Engineer: How does an antibody grip a mostly helical surface crowded with acidic and basic side chains, with little nonpolar area between them? The target is a bacterial VOC domain-containing protein, and the binder is an antibody Fv.

Target sequence: MSALDSIEIKAFVPAKDYEQSKAFYQDLGFEMCSTSEMVSYFRHGHSAFLLQSFYTKEFAENLMMHLQVKDVEAWWQHVQASGVIERYGVRAEPPQDQPWRMRDFILSDPSGVLWRIGQNI

Starting Fv: VH: QVQLVQSGAEVKKPGSSVKVSCKASGYTFTDHAISWVRQAPGQGLEWMGRIFPNSGTTNYAQKFQGRVTITADKSTSTAYMELSSLRSEDTAVYYCARSGSKRGGVNALLYWGQGTTVTVSS VL: QSVLTQPPSASGTPGQRVTISCSGSSSNIEDNDVNWYQQLPGTAPKLLIYDDNKRARGVPDRFSGSKSGTSASLAISGLQSEDEADYYCAAWDSRLQALVFGGGIKLTVL

Folding the sequences together gives this model.
Amino acid sequence: MSALDSIEIKAFVPAKDYEQSKAFYQDLGFEMCSTSEMVSYFRHGHSAFLLQSFYTKEFAENLMMHLQVKDVEAWWQHVQASGVIERYGVRAEPPQDQPWRMRDFILSDPSGVLWRIGQNI
Amino acid sequence: QVQLVQSGAEVKKPGSSVKVSCKASGYTFTDHAISWVRQAPGQGLEWMGRIFPNSGTTNYAQKFQGRVTITADKSTSTAYMELSSLRSEDTAVYYCARSGSKRGGVNALLYWGQGTTVTVSS
Amino acid sequence: QSVLTQPPSASGTPGQRVTISCSGSSSNIEDNDVNWYQQLPGTAPKLLIYDDNKRARGVPDRFSGSKSGTSASLAISGLQSEDEADYYCAAWDSRLQALVFGGGIKLTVL
């Protein structure tokens, strides 16, 4: 093992309302693997991020997260069935083909962070 | 219609605990957060904390951390707020309130219970 | 002390326009939606305004909300005797991770 080996890279995702965001991501199907007053580690399969209680409107509304999935239609149905769109009043738009050879949909979190969830086509 | 019905008035001694119930009806209980807000005589409104019943996630105001516990029972559509180590300063009317979703979001309190008077005296 | 600052009282005469102020910070009023509550004596608070400027169901259009920077205002036009009540501003505070209320303002209709 080299001293410069890396294990993973994770984004810090801001939260306007930290406990609301925890509820949102758990309802969406992420596992909260650990939590503290300032940072929570969320995972779905091999994908992970760090939720933090830090927030500015400019940071949150300009952060975009991309989640690549094997089946974008299944994920869209899952998001709708989870109730998160209505429960948290968040923006969501159904899957569309994109010019970079991906079919994706969008979902905002309660802080205004934009997720693009997509499948290579 | 959305309705929040709270348990009756309580008289408590210092050092004891109180548990107030809030029975919700007229909506899907797990679709909205429930907040607890108190108001001491002649004073303003004070947010105590909140629960998201679907996940069970809670958040407490720093002042009450360690003394307040908010729970929800999905099977009865009832939220509870328990405040321990009561002091005379905890004498207040305690309200539960249901949040919005698209209208007002989680932090707008759209529907309020009738209030529960808790009196702490020796 | 209240995180959001309101004057303790205000007054007006029937038919006049009154403006009720609320001062906060970037972590609450500026970055988060402001809500307003009316509380009549002996009753639970009632939501008047949500999302800075939207009226709750059944609220007359003579009530209006606005926000500029770290300050928010509730305006009541055509003041009526029934508007005599306590008024609270409220907002989420991202730094405190709590819902914060103003100290409340007692509006007297003369």

Analyst: Every structure and outcome here is predicted by computation, not measured in a laboratory. H: and L: mark the binder's heavy and light chains, each numbered sequentially, and unprefixed residues belong to the target. Initially, H:F52 rests against Q20, A23 and Y88, while salt bridges join H:R50 to D17 and H:D31 to R87.

Engineer: What happens with T to Y at position H:30, T to D at H:57 and N to E at L:32?

Analyst: The variant ranks far worse than the start. Originally the H:T30 backbone hydrogen-bonds to R87, H:T57 touches E19 and A23, and L:N32 touches K16. No reliable pose emerges, so repulsion between H:D57 and E19 is only a possibility.

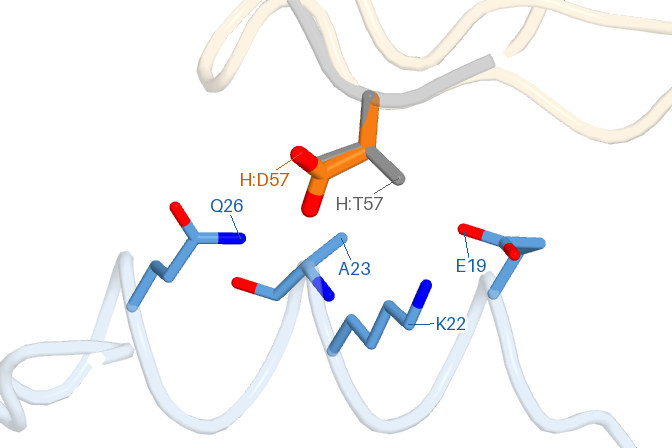
T to D at H:57, overlaid on the earlier pose near E19, K22, A23 and Q26, with the old side chain gray, the new orange and target residues blue. Throughout, dashed lines are the polar contacts of just the one model drawn; the description keeps to bonds found in a majority of the models.

Engineer: And S to W at position H:101 with K to H at H:102, in CDR-H3?

Analyst: That pair comes out behind. Tryptophan lies against E86 where serine met R87, and histidine loses the lysine's faint contacts with I85, E86, G89 and V90. Either mutation could be responsible.

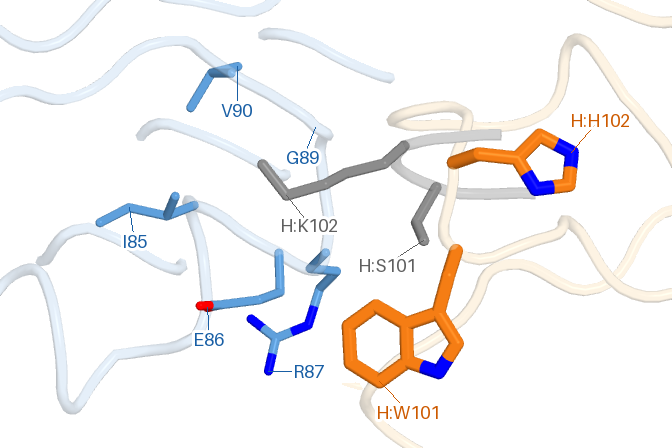
S to W at H:101 and K to H at H:102, near E86, R87 and G89.

Engineer: How about S to D at position H:55, T to V at H:58 and D to I at L:31?

Analyst: They are predicted to be very damaging. The original residues only graze the target: H:S55 at A23 and D27, H:T58 at E19, and L:D31 at K16, Y55 and K57. The variant cannot be placed confidently, so contacts leave the loss unexplained.

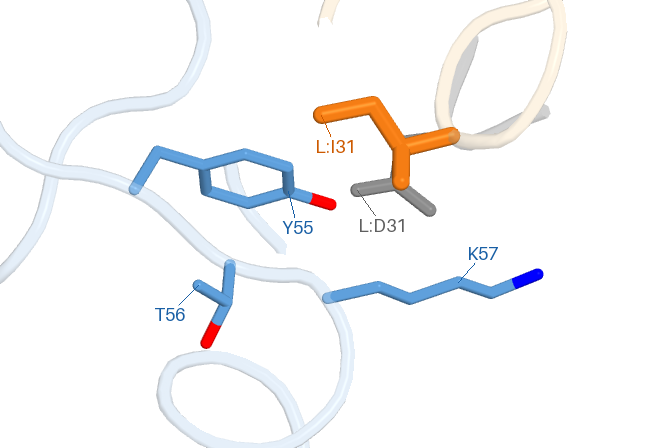
D to I at L:31, overlaid on the earlier pose near Y55, T56 and K57.

Engineer: What does S to Y at position L:94, in CDR-L3, do?

Analyst: It ranks better and becomes the incumbent, the design that subsequent variants build on and are compared with. Serine's hydrogen bond to the K16 backbone gives way to tyrosine packing against K16 and Y55, suggesting that the broad ring repays the lost bond. L:D31 also settles against K57, while L:N32 leaves K16.

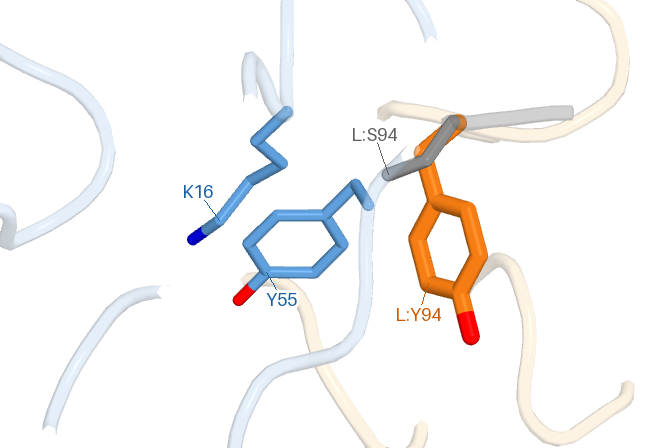
S to Y at L:94, beside K16 and Y55.

Engineer: Consider D to E at position H:31, R to N at H:50 and D to E at L:31.

Analyst: This falls far behind, with no dependable pose. The mutations alter the residues bridging to R87 and D17 and touching K57. Short, neutral asparagine cannot replace arginine's charge pairing with D17, a plausible cause that is not tested alone.

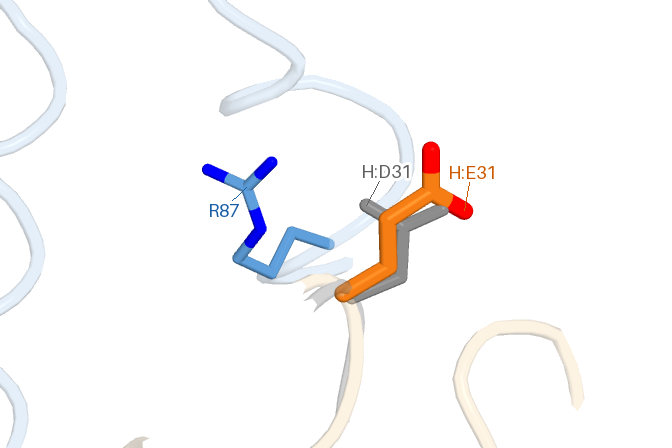
D to E at H:31, overlaid on the earlier pose near R87.

Engineer: What about F to N at position H:52, in CDR-H2?

Analyst: It is predicted to destabilize the complex greatly. Asparagine still touches A23 and hydrogen-bonds to D27 and Y88, but the ring's packing against Q20 and Y88 disappears, as does the H:S101 contact with R87. Polar bonds, which compete with water, apparently cannot replace that aromatic surface.

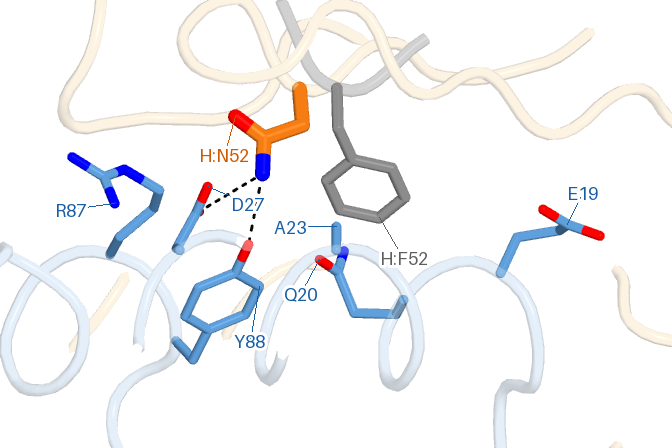
F to N at H:52, among Q20, A23, D27 and Y88.

Engineer: And D to N at position H:31, in CDR-H1, with R to K at H:103?

Analyst: The pair comes out ahead and is carried forward. The salt bridge to R87 becomes a hydrogen bond, and H:K103 brushes E86 where arginine had no stable contact. R87 seems not to need a charged partner, though neither mutation can take sole credit.

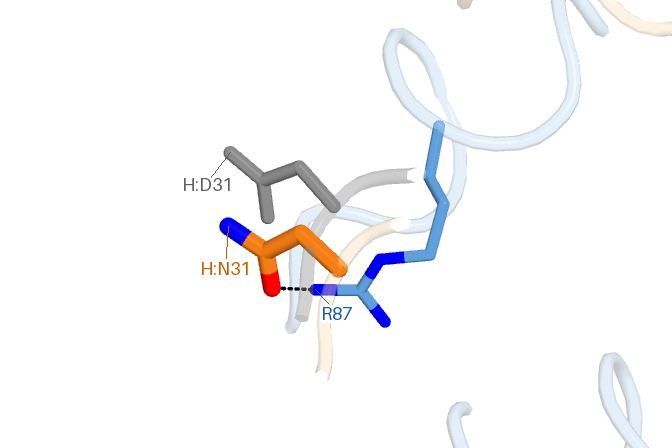
D to N at H:31, beside R87.

Engineer: How do N to R at position H:59, K to Y at H:102 and V to T at H:106 fare?

Analyst: They rank worse. H:R59 still touches E19, and H:T106 keeps Y88 while adding a hydrogen bond to Q20. However, the incumbent's H:K102 lies against E86 and G89 and bonds backbone to backbone with E86. Tyrosine loses all of this, perhaps outweighing new contacts at H:S55 and L:N32.

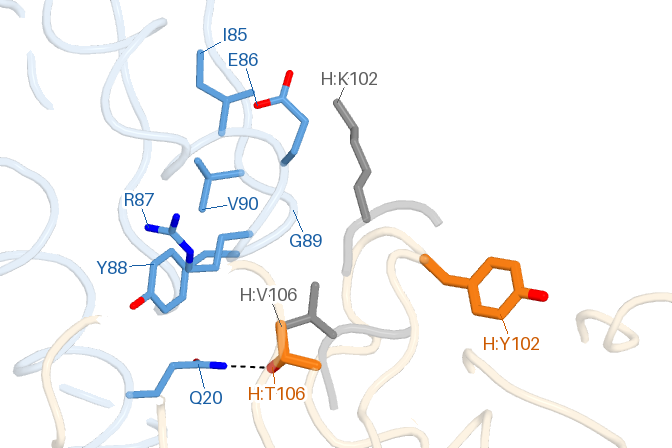
V to T at H:106 and K to Y at H:102, near Q20, E86, Y88 and G89.

Engineer: Take G to S at position H:104, N to Y at H:107 and R to S at L:95.

Analyst: This variant is predicted to be advantageous and becomes the incumbent. H:Y107 preserves asparagine's hydrogen bond to Q20 and also reaches D17, with both packing and a hydrogen bond. H:K102 gains a bond to the V90 backbone. The other mutated positions make no lasting contact before or after, so tyrosine is the likeliest contributor, though it is not isolated.

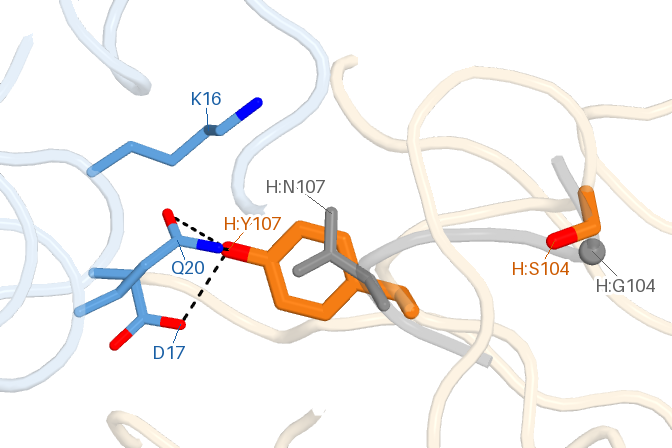
N to Y at H:107 and G to S at H:104, with K16, D17 and Q20.

Engineer: What follows from Y to E at position H:107, W to F at L:92 and Y to D at L:94?

Analyst: The variant ranks far worse, and its pose is uncertain. The incumbent's three aromatic residues cover K16, D17, Q20 and Y55. Replacing two with carboxylates may sacrifice packing and bring negative charge near D17.

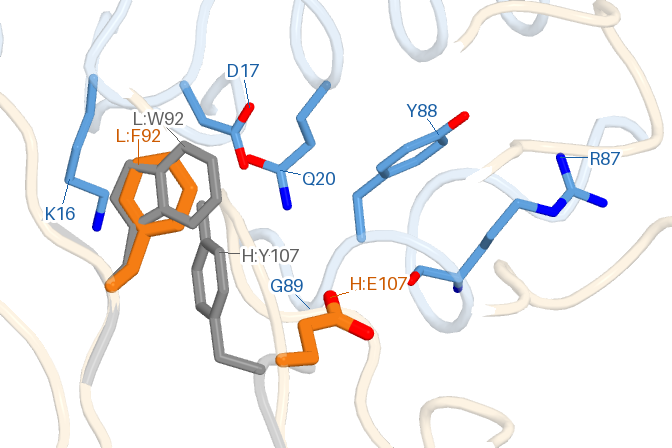
Y to E at H:107 and W to F at L:92, overlaid on the earlier pose near K16, D17 and Q20.

Engineer: Suppose W to F at position L:92 comes with T to N at H:57 and S to M at H:101.

Analyst: That is predicted to be damaging. Phenylalanine still meets D17 but, lacking tryptophan's ring NH, loses the bond to the K16 backbone. Methionine gives up the hydrogen bond that H:S101 now makes to E86, and H:K102 also releases E86. H:N57 retains threonine's bond to Q26 while shifting from E19 to A23.

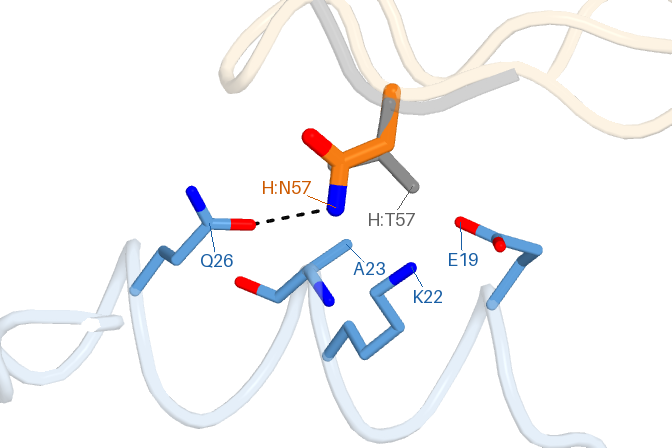
T to N at H:57, near E19, K22, A23 and Q26.

Engineer: And N to T at position H:31 with S to K at H:101?

Analyst: They come out far behind. Their hydrogen bonds, to R87 and E86 respectively, fade to glancing contacts, while H:K102 loses its bond to V90 and H:K103 its backbone bond to E86. Despite its complementary charge, lysine may be too long to fit beside E86.

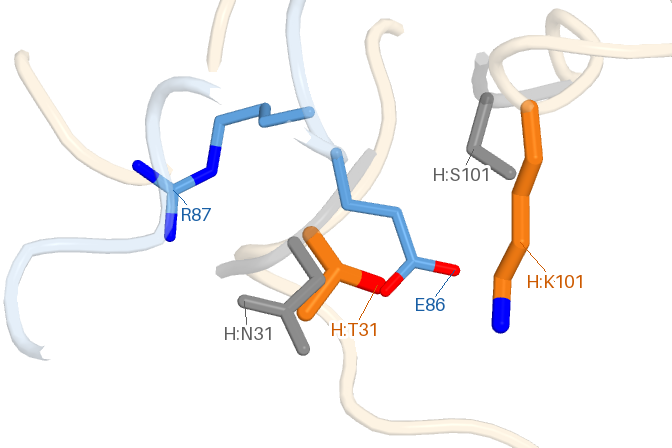
S to K at H:101 and N to T at H:31, beside E86 and R87.

Engineer: What about V to A at position H:106 alone?

Analyst: It ranks worse. Valine rests against Y88, whereas alanine appears too short to reach the target. The backbone bond from H:K103 to E86 also disappears.

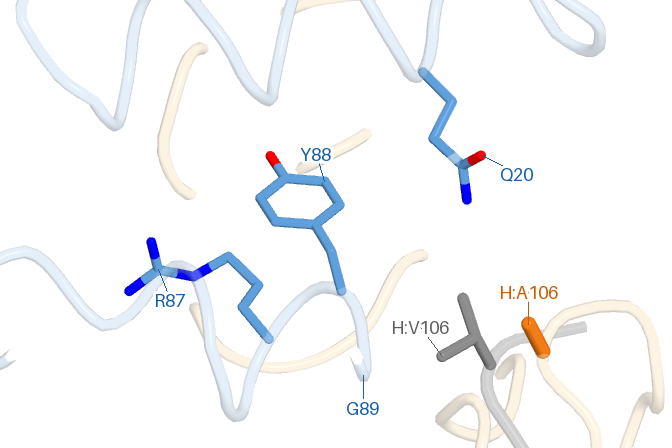
V to A at H:106, near Q20, R87, Y88 and G89.

Engineer: How about F to P at position H:52, T to H at H:57 and S to F at H:101?

Analyst: The prediction is strong destabilization. Proline loses the ring's contacts with Q20, A23 and Y88, and H:F101 touches E86 without serine's hydrogen bond. Histidine keeps the Q26 bond and moves from E19 to K22 and A23. Bonds from H:N31 to R87 and H:K102 to E86 vanish too, so the disruption looks widespread.

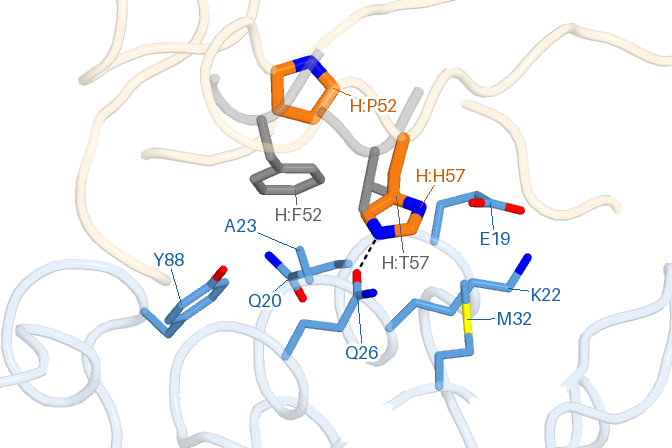
T to H at H:57 and F to P at H:52, near Q20, A23, Q26 and Y88.

Engineer: And N to D at position H:54 with S to G at H:55, in CDR-H2?

Analyst: This variant falls behind. Aspartate gains a salt bridge to R87 but puts negative charge beside D27, asparagine's former hydrogen-bond partner. Glycine drops serine's contact with Q26, and H:F52 slips off Y88. Repulsion and lost packing may together outweigh the bridge.

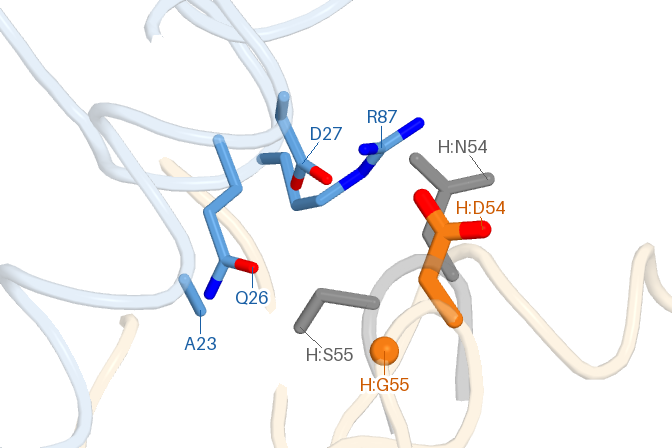
N to D at H:54 and S to G at H:55, near Q26, D27 and R87.

Engineer: What of T to Q at position H:30, T to Y at H:58 and V to Q at H:106?

Analyst: Together they rank worse. H:Q30 loses the backbone bond to R87, while H:58 still only skims E19 and H:106 still meets Y88. Both H:S101 and H:K102 lose contacts with E86, which may reflect a shifted CDR-H3.

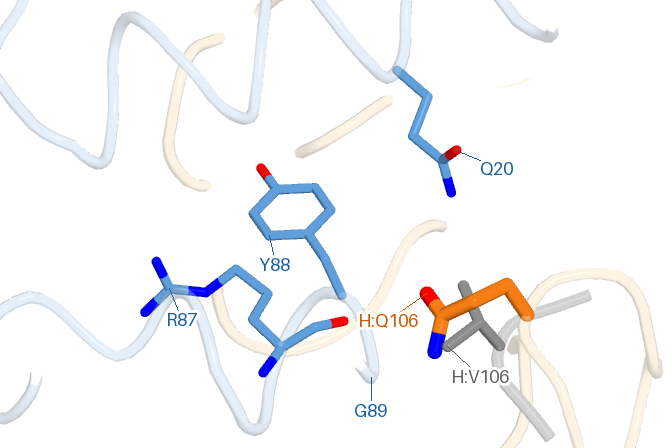
V to Q at H:106, near Q20, R87, Y88 and G89.

Engineer: Which design is best overall?

Analyst: The incumbent carrying L:Y94, H:N31, H:K103, H:S104, H:Y107 and L:S95 ranks far better than the start, with a confidently predicted interface.

Its sequence: VH: QVQLVQSGAEVKKPGSSVKVSCKASGYTFTNHAISWVRQAPGQGLEWMGRIFPNSGTTNYAQKFQGRVTITADKSTSTAYMELSSLRSEDTAVYYCARSGSKKSGVYALLYWGQGTTVTVSS VL: QSVLTQPPSASGTPGQRVTISCSGSSSNIEDNDVNWYQQLPGTAPKLLIYDDNKRARGVPDRFSGSKSGTSASLAISGLQSEDEADYYCAAWDYSLQALVFGGGIKLTVL

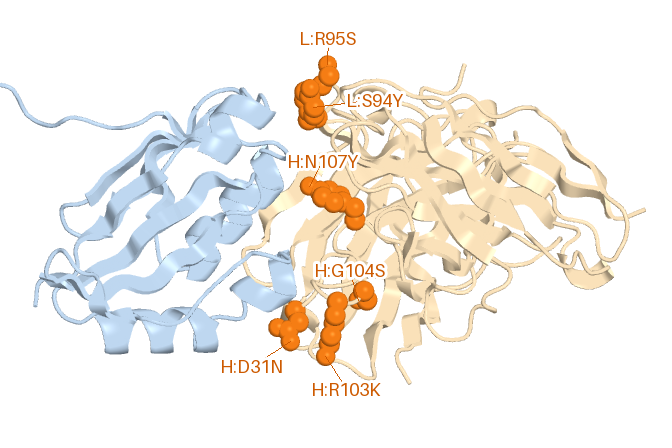
The whole final complex, with the target pale blue, the binder pale orange and side chains that differ from the start as orange spheres.

Engineer: So what does this target want from a binder?

Analyst: The predictions favor packing surrounded by hydrogen bonds. Single mutations give the clearest evidence: an aromatic ring at H:52 against Q20, A23 and Y88, tyrosine at L:94 against K16 and Y55, and valine over alanine at H:106 against Y88.

Combined mutations suggest, less firmly, keeping H:R50, H:Y107 and L:W92 around D17, neutral amides at H:31 and H:54 for R87 and D27, and small, polar H:S101 with H:K102 along E86. The predictions discourage removing the interface's aromatic rings, enlarging H:101, or placing acids beside D17, E19 or D27.